# Mutating a nanobody against a Bacteroidota toxin

The starting design is a 113-residue nanobody that sits against the helices of a Bacteroidota toxin, with its CDR3 loop reaching a strand near the toxin's N-terminus. Nothing here was made or tested, so all structures and binding effects are predictions.

The toxin: MAKYRLSNTAKEDLIRIHHYGVQKFGLQQADEYFETFFEYFEVIARRPYSFEAVDFIKKGYRRFVCGSDSIYYKVNEQTVDIMAIVGQQDLKNKL

The starting nanobody: DVQLQASGGGSVQAGGSLRLSCVASQNINSFLFMGWYRQVPGSQRERVALILLRYISSAGSVEGRFTISRDNAKNSIYLQMNNLKPEDSAVYYCRAITNTAYWGQGTQVTVSS

Co-folded model of the target and the binder:
């Protein structure tokens, strides 16, 4: 059974992204983008090996690109762990 | 795991009011997100109203008519629905996000003209 789980880092990333979106684009757009992430998490959980492996960044990690943000995750036996959600400039700090 | 119990649905005439409740099996203080969604058979679930951290939002179609609220002491959220319309008829679901997403069982709301 394919499931996903958010790491604490990924939760903090979602909070940061939503807060930024509220300030820049307004609450409605920020909420829509937030919900879109959960659609992406479901896609990742259903097809965990369909997206780019990024072992050169961190061993065992994969990446799903969505807009200007990237979702970094790893696959466990029965779950996908969402490890971070980062913009391009934050990559090395999050991984 | 988190269990979510939704209640308060029922039948009401257009213009009436209902209050939905959703009780979580755990402390909701640390939840990332709680909210209400609704679904008409054959359609996707759609967003109704959300509490994300301290932000409260609602879909445009229910703006001004529905109010979401939270009571941390009772581990509950509520949806106050006023001036109900037949197009509000649906199964209403509560949702919570901790480290993953949980859904409650739905409660049916039926609004007759």
């Amino acid at each position: 059974m394919a499931k996903y789980r958010l790491s604490n880092t990924a939760k903090e990333d979602l909070i940061r992204i939503h807060h930024y979106g509220v300030q820049k684009f307004g609450l409605q757009q920020a909420d829509e983008y937030f919900e879109t992430f959960f659609e992406y998490f479901e896609v990742i959980a259903r097809r965990p090996y369909s997206f780019e492996a990024v072992d050169f960044i961190k061993k065992g990690y994969r990446r799903f690109v969505c807009g200007s943000d990237s979702i970094y995750y790893k696959v466990n036996e029965q779950t996908v762990d969402i490890m971070a959600i980062v913009g391009q400039q934050d990559l090395k700090n999050k991984l | 795991d988190v269990q979510l119990q939704a209640s308060g649905g029922g039948s009401v005439q257009a213009g009436g009011s209902l209050r939905l409740s959703c009780v979580a099996s755990q402390n909701i203080n640390s939840f990332l997100f709680m909210g209400w969604y609704r679904q008409v058979p054959g359609s996707q679930r759609e967003r109704v109203a959300l509490i994300l951290l301290r932000y409260i939002s609602s879909a445009g179609s229910v703006e001004g008519r529905f109010t979401i609220s939270r009571d941390n002491a009772k581990n509950s959220i509520y949806l106050q629905m006023n001036n109900l319309k037949p197009e509000d008829s649906a199964v209403y679901y509560c949702r919570a996000i901790t480290n993953t997403a949980y859904w409650g069982q739905g409660t049916q709301v039926t609004v007759s003209s």

Residues are numbered sequentially along each chain, without an antibody numbering scheme. The nanobody's CDR1 and CDR2 cover a hydrophobic patch around the toxin's Ile15 and Phe34, while its framework residues Tyr37 and Arg47 meet the toxin's Glu35. Each step mutates the working design and is compared with it.

## Leucine in place of Thr98

Does a greasier side chain help where CDR3's Thr98 makes a backbone hydrogen bond to the toxin's Lys11? Predicted binding is essentially unchanged, so threonine stays. Leucine keeps the bond, which probably depends little on the side chain.

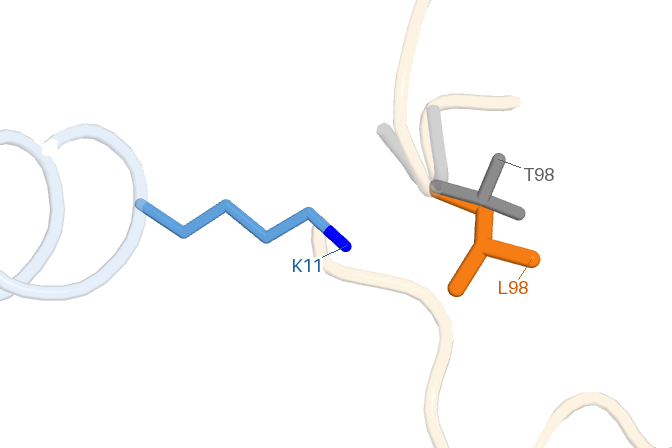
Leucine in place of Thr98 beside the toxin's Lys11, with the old side chain gray, the new one orange and toxin residues blue. Throughout, dashed lines are the polar contacts of just the one model drawn; the text follows the consensus of the predictions, so the two can differ.

## Phenylalanine in place of Ser57

CDR2's Ser57 touches the toxin's Leu27 and hydrogen-bonds to its Asp31. What would an aromatic ring do here? Predicted binding is weaker, and serine is kept. The variant cannot be placed reliably, perhaps because phenylalanine adds bulk and lacks the hydroxyl for that bond.

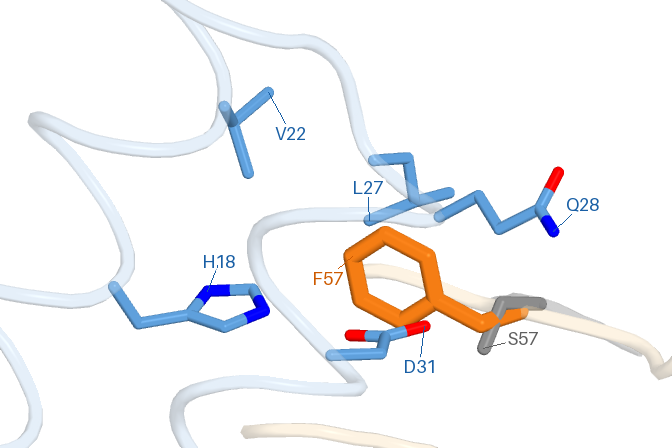
Phenylalanine in place of Ser57, laid onto the earlier pose near the toxin's Leu27 and Asp31.

## Tryptophan in place of Arg95, tyrosine in place of Thr100

How does CDR3 take two aromatics? Arg95 only grazes the toxin's Phe38, while Thr100 rests on the toxin's Tyr4 and hydrogen-bonds to its backbone. The pair is disfavored by the calculation and dropped. With the pose uncertain, neither mutation can be singled out.

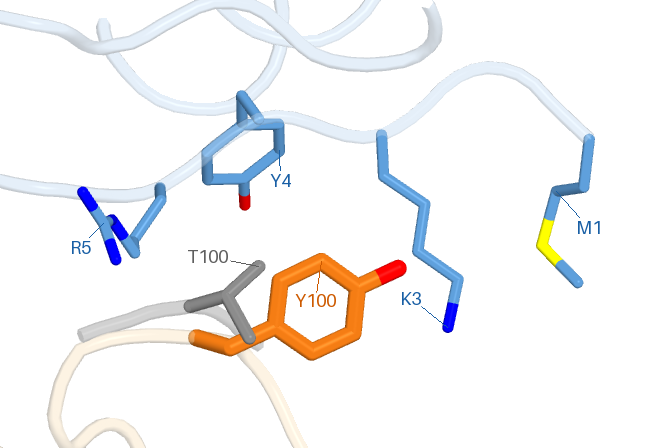
Tyrosine in place of Thr100, near the toxin's Lys3, Tyr4 and Arg5.

## Isoleucine in place of Leu52

CDR2's Leu52 lies against the toxin's His18 and Phe34. Does its branching matter? The predicted effect is about neutral, and leucine remains. Isoleucine keeps those neighbors and also touches the toxin's Asp31, suggesting that either shape fits.

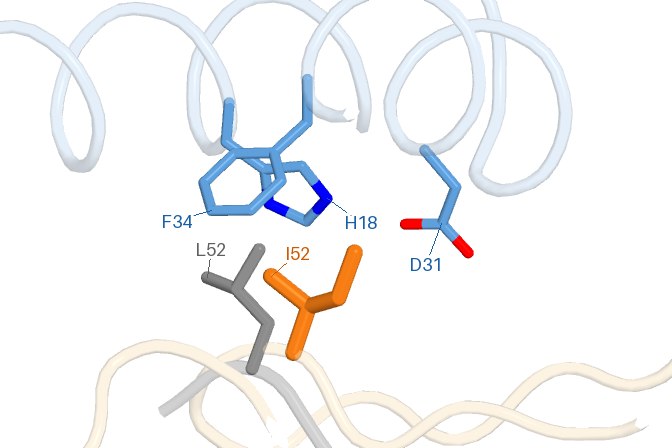
Isoleucine in place of Leu52, among the toxin's His18, Asp31 and Phe34.

## Isoleucine in place of Arg95

Would a hydrophobic residue suit the position where the nanobody's Arg95 brushes the toxin's Phe38? Predicted binding is reduced, so arginine stays. No dependable pose emerges, and the faint original contact does not explain the loss. Both replacements tried here remove a positive charge facing an acidic helix, which may matter.

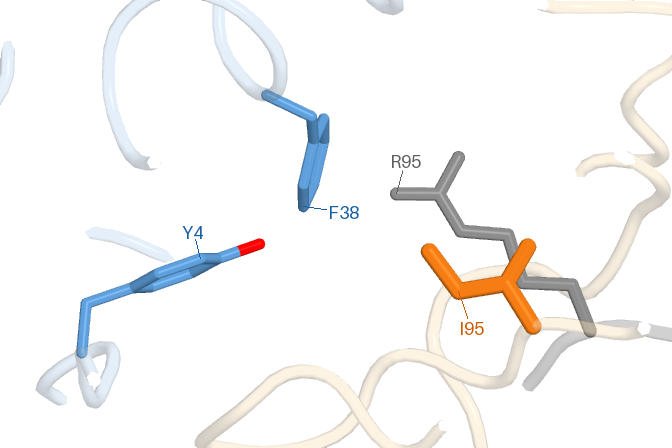
Isoleucine in place of Arg95, with the toxin's Tyr4 and Phe38.

## Valine in place of Leu52, lysine in place of Thr100

What if the nanobody shortens its contact with the toxin's His18 and Phe34, and puts a charge where Thr100 meets the toxin's Tyr4? The predicted effect is negative, and both mutations are discarded. The binding geometry becomes unclear. Valine may be too small for a space that leucine and isoleucine fill, but lysine could equally be responsible.

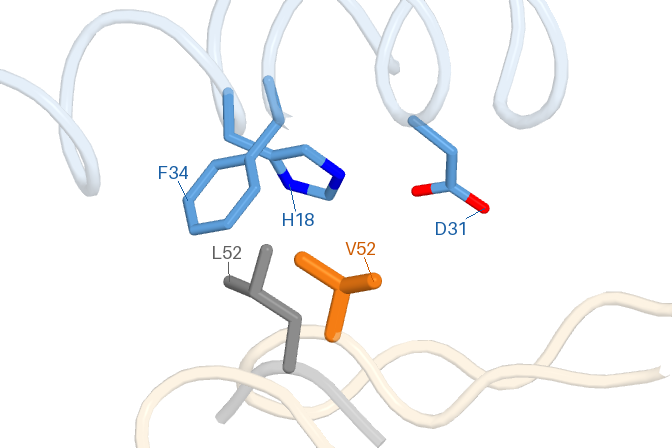
Valine in place of Leu52, near the toxin's His18, Asp31 and Phe34.

## Serine in place of Leu32, isoleucine in place of Leu53

CDR1's Leu32 touches the toxin's Ile15 and Phe34, and CDR2's Leu53 also meets Ile15. What happens when both change? Predicted binding weakens, so the leucines stay. The model has no trustworthy placement for this variant. Losing hydrophobic cover at position 32 is a plausible cause, though the pair cannot establish it.

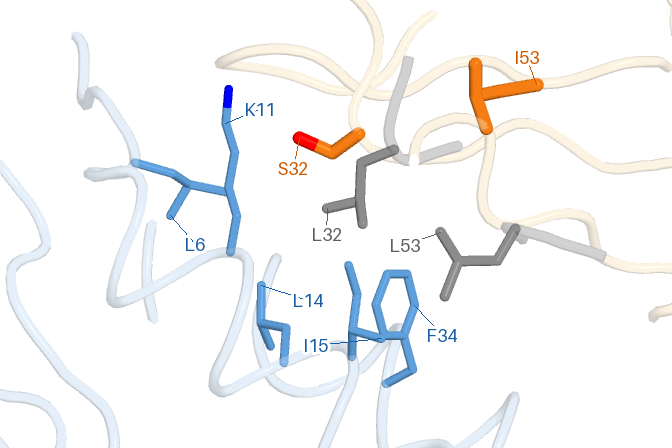
Serine in place of Leu32 and isoleucine in place of Leu53, around the toxin's Ile15 and Phe34.

## Isoleucine in place of Leu50, aspartate in place of Asn99

CDR2's Leu50 touches the toxin's Asp31, and CDR3's Asn99 pairs backbone to backbone with the toxin's Leu6. How do two near-matches in size fare? Predicted binding is stronger, and both join the working design.

Ile50 still touches Asp31. Asp99 keeps the backbone bond and adds a salt bridge to the toxin's Arg5. That charge pairing is the likelier source of the gain, although it is not tested alone.

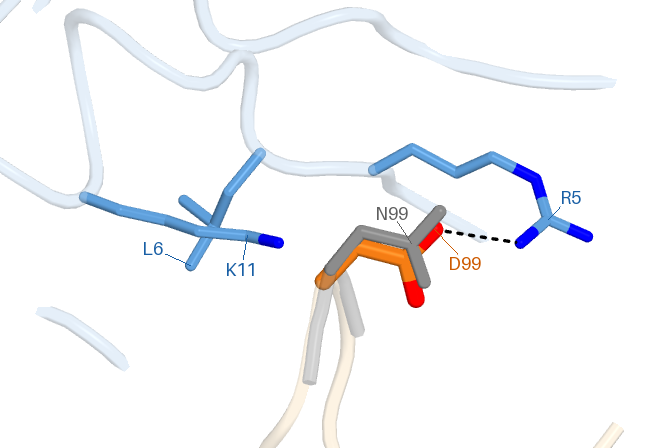
Aspartate in place of Asn99, beside the toxin's Arg5, Leu6 and Lys11.

## Serine in place of Asn29, arginine in place of Thr98

Can the fringe of the interface contribute? CDR1's Asn29 has no stable contact, and CDR3's Thr98 now just skims the toxin's Leu6 and Lys11. Predicted binding hardly moves, and neither mutation is kept. Serine finds no partner and arginine only skims the same residues, so these side chains seem to matter little.

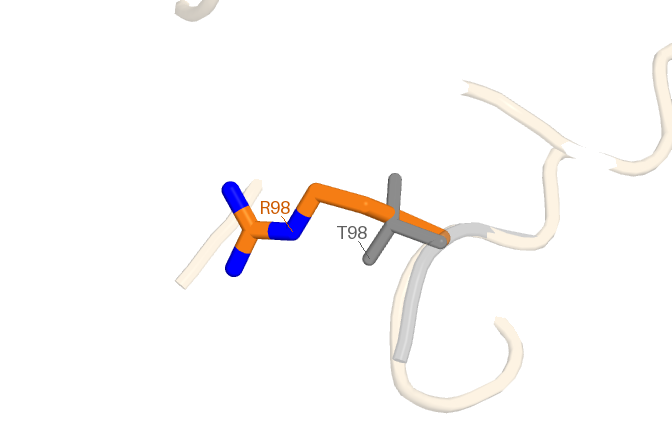
Arginine in place of Thr98, with no toxin residue close enough to draw.

## Lysine in place of Phe33

CDR1's Phe33 leans on the toxin's Phe34. What comes of trading its ring for a charge? The mutation is favored by the calculation and carried forward.

Lys33 still lies against Phe34 and forms salt bridges with the toxin's Asp31 and Glu35. Lysine probably suits this spot because its carbon chain can cover the ring while its tip reaches the acids. The pose also shifts: the nanobody's Tyr37 gains a hydrogen bond to Asp31, its Ser57 loses one, and its Arg47 gives up the Glu35 salt bridge and meets the toxin's Leu27 and Gln28.

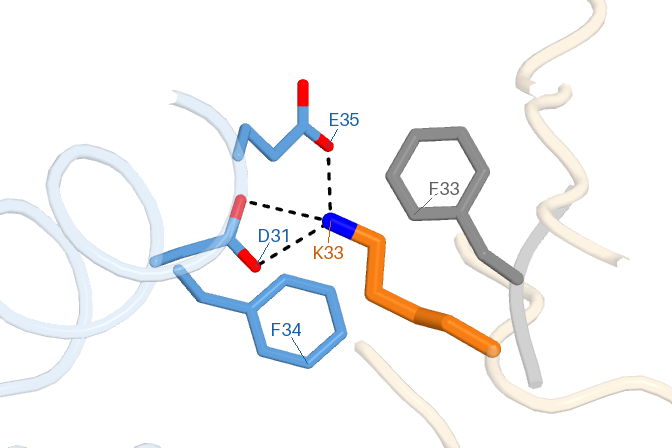
Lysine in place of Phe33, with the toxin's Asp31, Phe34 and Glu35.

## Glutamate in place of Leu32

The nanobody's Leu32 now contacts the toxin's Lys11, Ile15 and Phe34. Could an acid make use of that lysine? Predicted binding is much weaker, and leucine stays. The pose can no longer be trusted. Burying a charge among hydrophobic residues likely costs more than a salt bridge could repay, in line with the earlier serine variant.

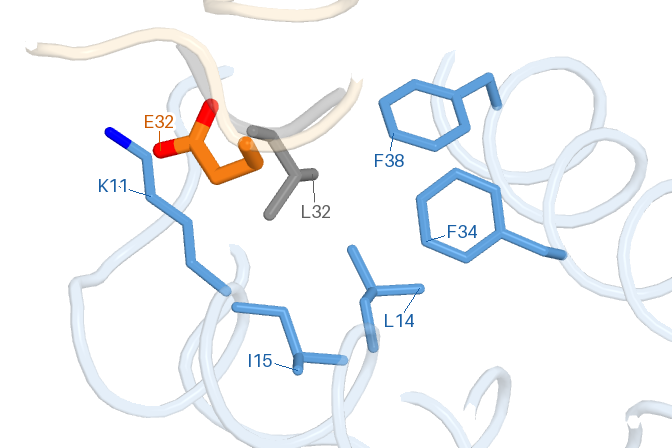
Glutamate in place of Leu32, laid onto the earlier pose near the toxin's Lys11, Ile15 and Phe34.

## Arginine in place of Thr100, proline in place of Ala101

By now CDR3's Thr100 only brushes the toxin's Tyr4, and Ala101 has no lasting contact. What do a long side chain and a rigid one do here? The predicted effect is positive, and the working design takes both.

Arg100 lies along Tyr4, hydrogen-bonds to the backbone of the toxin's Ala2 and forms a salt bridge with its Glu42. Pro101 settles against the toxin's Phe38 and may stiffen the loop, whose Asp99 gains a hydrogen bond to the toxin's Leu6 backbone. Either mutation could contribute.

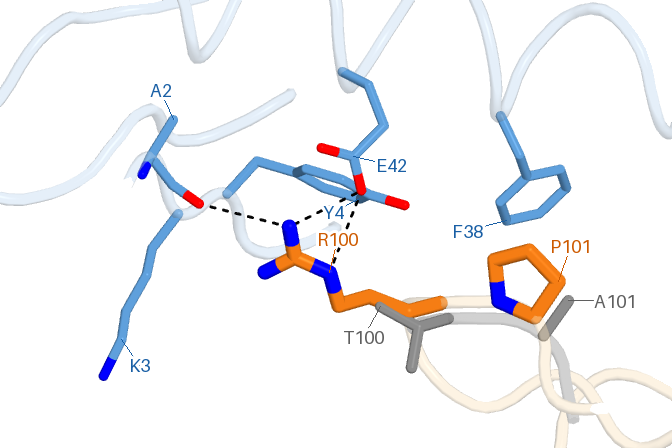
Arginine in place of Thr100 and proline in place of Ala101, near the toxin's Ala2, Tyr4, Phe38 and Glu42.

## Leucine in place of Ile50

CDR2's Ile50 touches the toxin's Asp31. How does the original residue compare in the present pose? Predicted binding improves, so leucine is restored.

Leu50 reaches the toxin's Leu27 as well as Asp31, probably because it branches farther from the backbone. Elsewhere, the nanobody's Arg47 regains contact with Leu27 as Ser57 loses it, and its Leu32 picks up the toxin's Leu14. This supports Asp99 as the useful half of the earlier pair, though the surroundings have since changed.

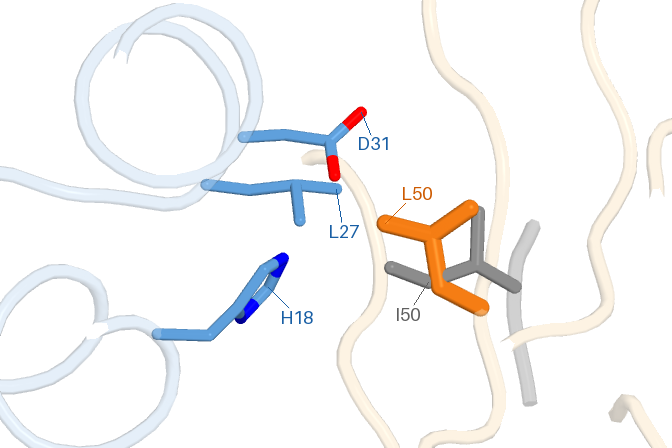
Leucine in place of Ile50, beside the toxin's Leu27 and Asp31.

## Asparagine in place of Pro101

Can a more flexible, polar residue stand in for CDR3's Pro101 against the toxin's Phe38? The calculation strongly disfavors it, and proline stays. Asparagine makes no stable contact, and the nanobody's Asp99 loses contacts with the toxin's Leu6. Proline thus appears both to cover Phe38 and to hold the loop in position.

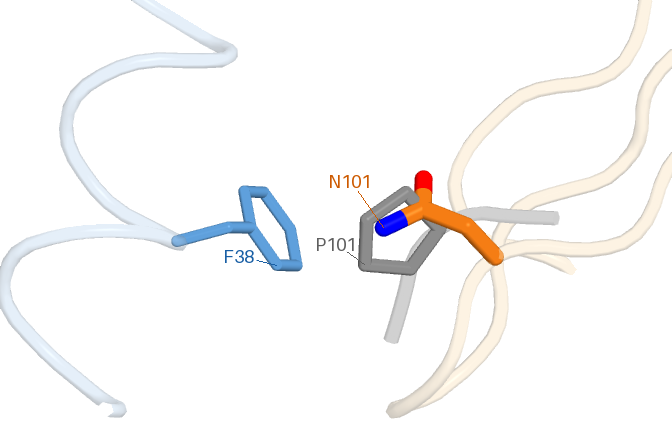
Asparagine in place of Pro101, with the toxin's Phe38.

## Leucine in place of both Asp99 and Arg100

CDR3's Asp99 now forms a salt bridge with the toxin's Lys11 and hydrogen-bonds along its strand, while Arg100 engages the toxin's Ala2, Tyr4 and Glu42. Would hydrophobic contact serve instead? Predicted binding is sharply reduced, and the charged pair remains.

Leu99 keeps a backbone bond to Tyr4 and touches Tyr4 and Leu6, but Leu100 scarcely reaches the toxin. The salt bridges vanish, and the nanobody's Pro101 leaves the toxin's Phe38. The polar network seems to anchor the loop, though the loss cannot be divided between the mutations.

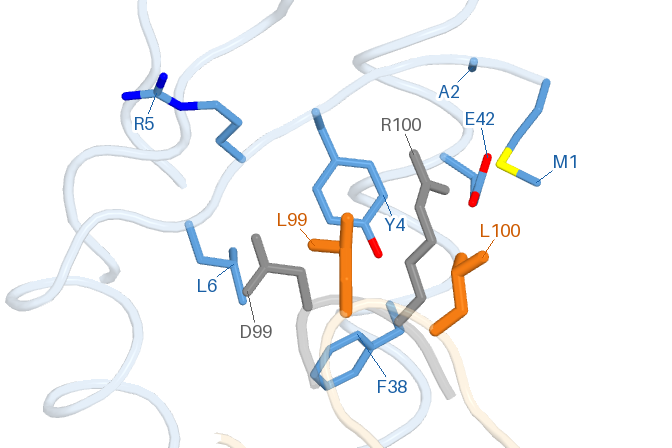
Leucine in place of Asp99 and Arg100, near the toxin's Tyr4, Leu6 and Glu42.

## Arginine in place of Tyr55

CDR2's Tyr55 rests against the toxin's Ile15 and His19. What does a positive charge do there? Predicted binding is about the same, and tyrosine is retained. Arginine keeps His19 but loses Ile15, suggesting some tolerance at this position.

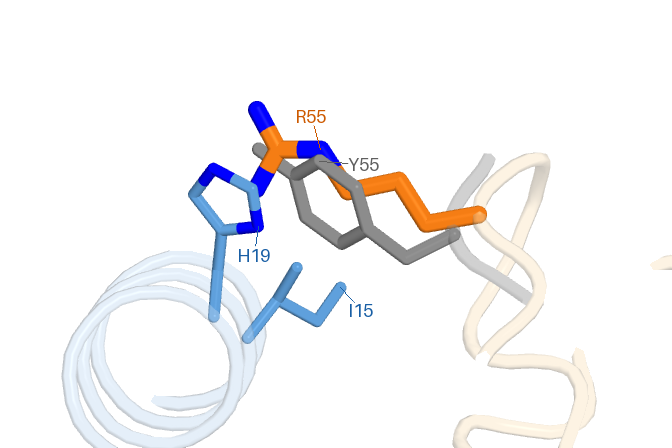
Arginine in place of Tyr55, near the toxin's Ile15 and His19.

## What the predictions favor

The best design overall is the one reached by restoring Leu50: DVQLQASGGGSVQAGGSLRLSCVASQNINSFLKMGWYRQVPGSQRERVALILLRYISSAGSVEGRFTISRDNAKNSIYLQMNNLKPEDSAVYYCRAITDRPYWGQGTQVTVSS

It differs from the start by Lys33, Asp99, Arg100 and Pro101. Its predicted binding is far stronger, and its interface is modelled with confidence.

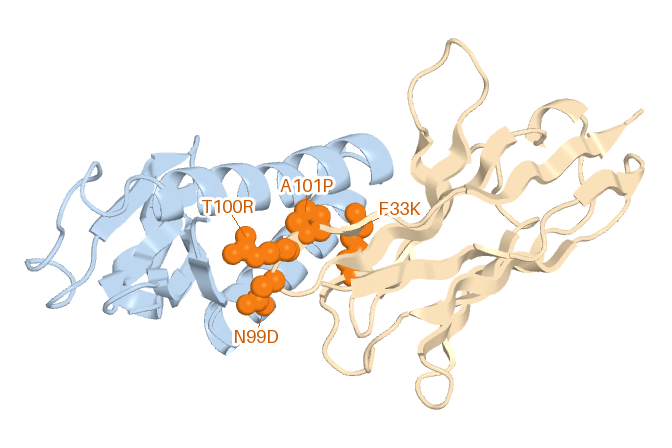
The final complex, with the toxin pale blue, the nanobody pale orange and side chains that differ from the start as orange spheres.

The predictions favor hydrophobic cover for the toxin's Leu14, Ile15, Phe34 and Phe38, supplied by the nanobody's Leu32 with help from Leu52, Leu53, Ile97 and Pro101. Leucine at position 50 extends that cover to the toxin's Leu27.

Around this patch, they favor complementary charges. The toxin's Asp31 and Glu35 are met by the nanobody's Lys33, Arg47 and Arg95, with hydrogen bonds from Tyr37, and the toxin's Glu12 pairs with the nanobody's Arg54. In CDR3, an acid at 99 faces the toxin's Lys11 and an arginine at 100 reaches its Glu42, while both hydrogen-bond to the toxin's N-terminal backbone.

Nanobody positions 55 and 98 look tolerant. The calculations argue against a polar or charged residue at 32, a bulky ring at 57, hydrophobic replacements for Arg95 or the Asp99–Arg100 pair, and asparagine in place of Pro101.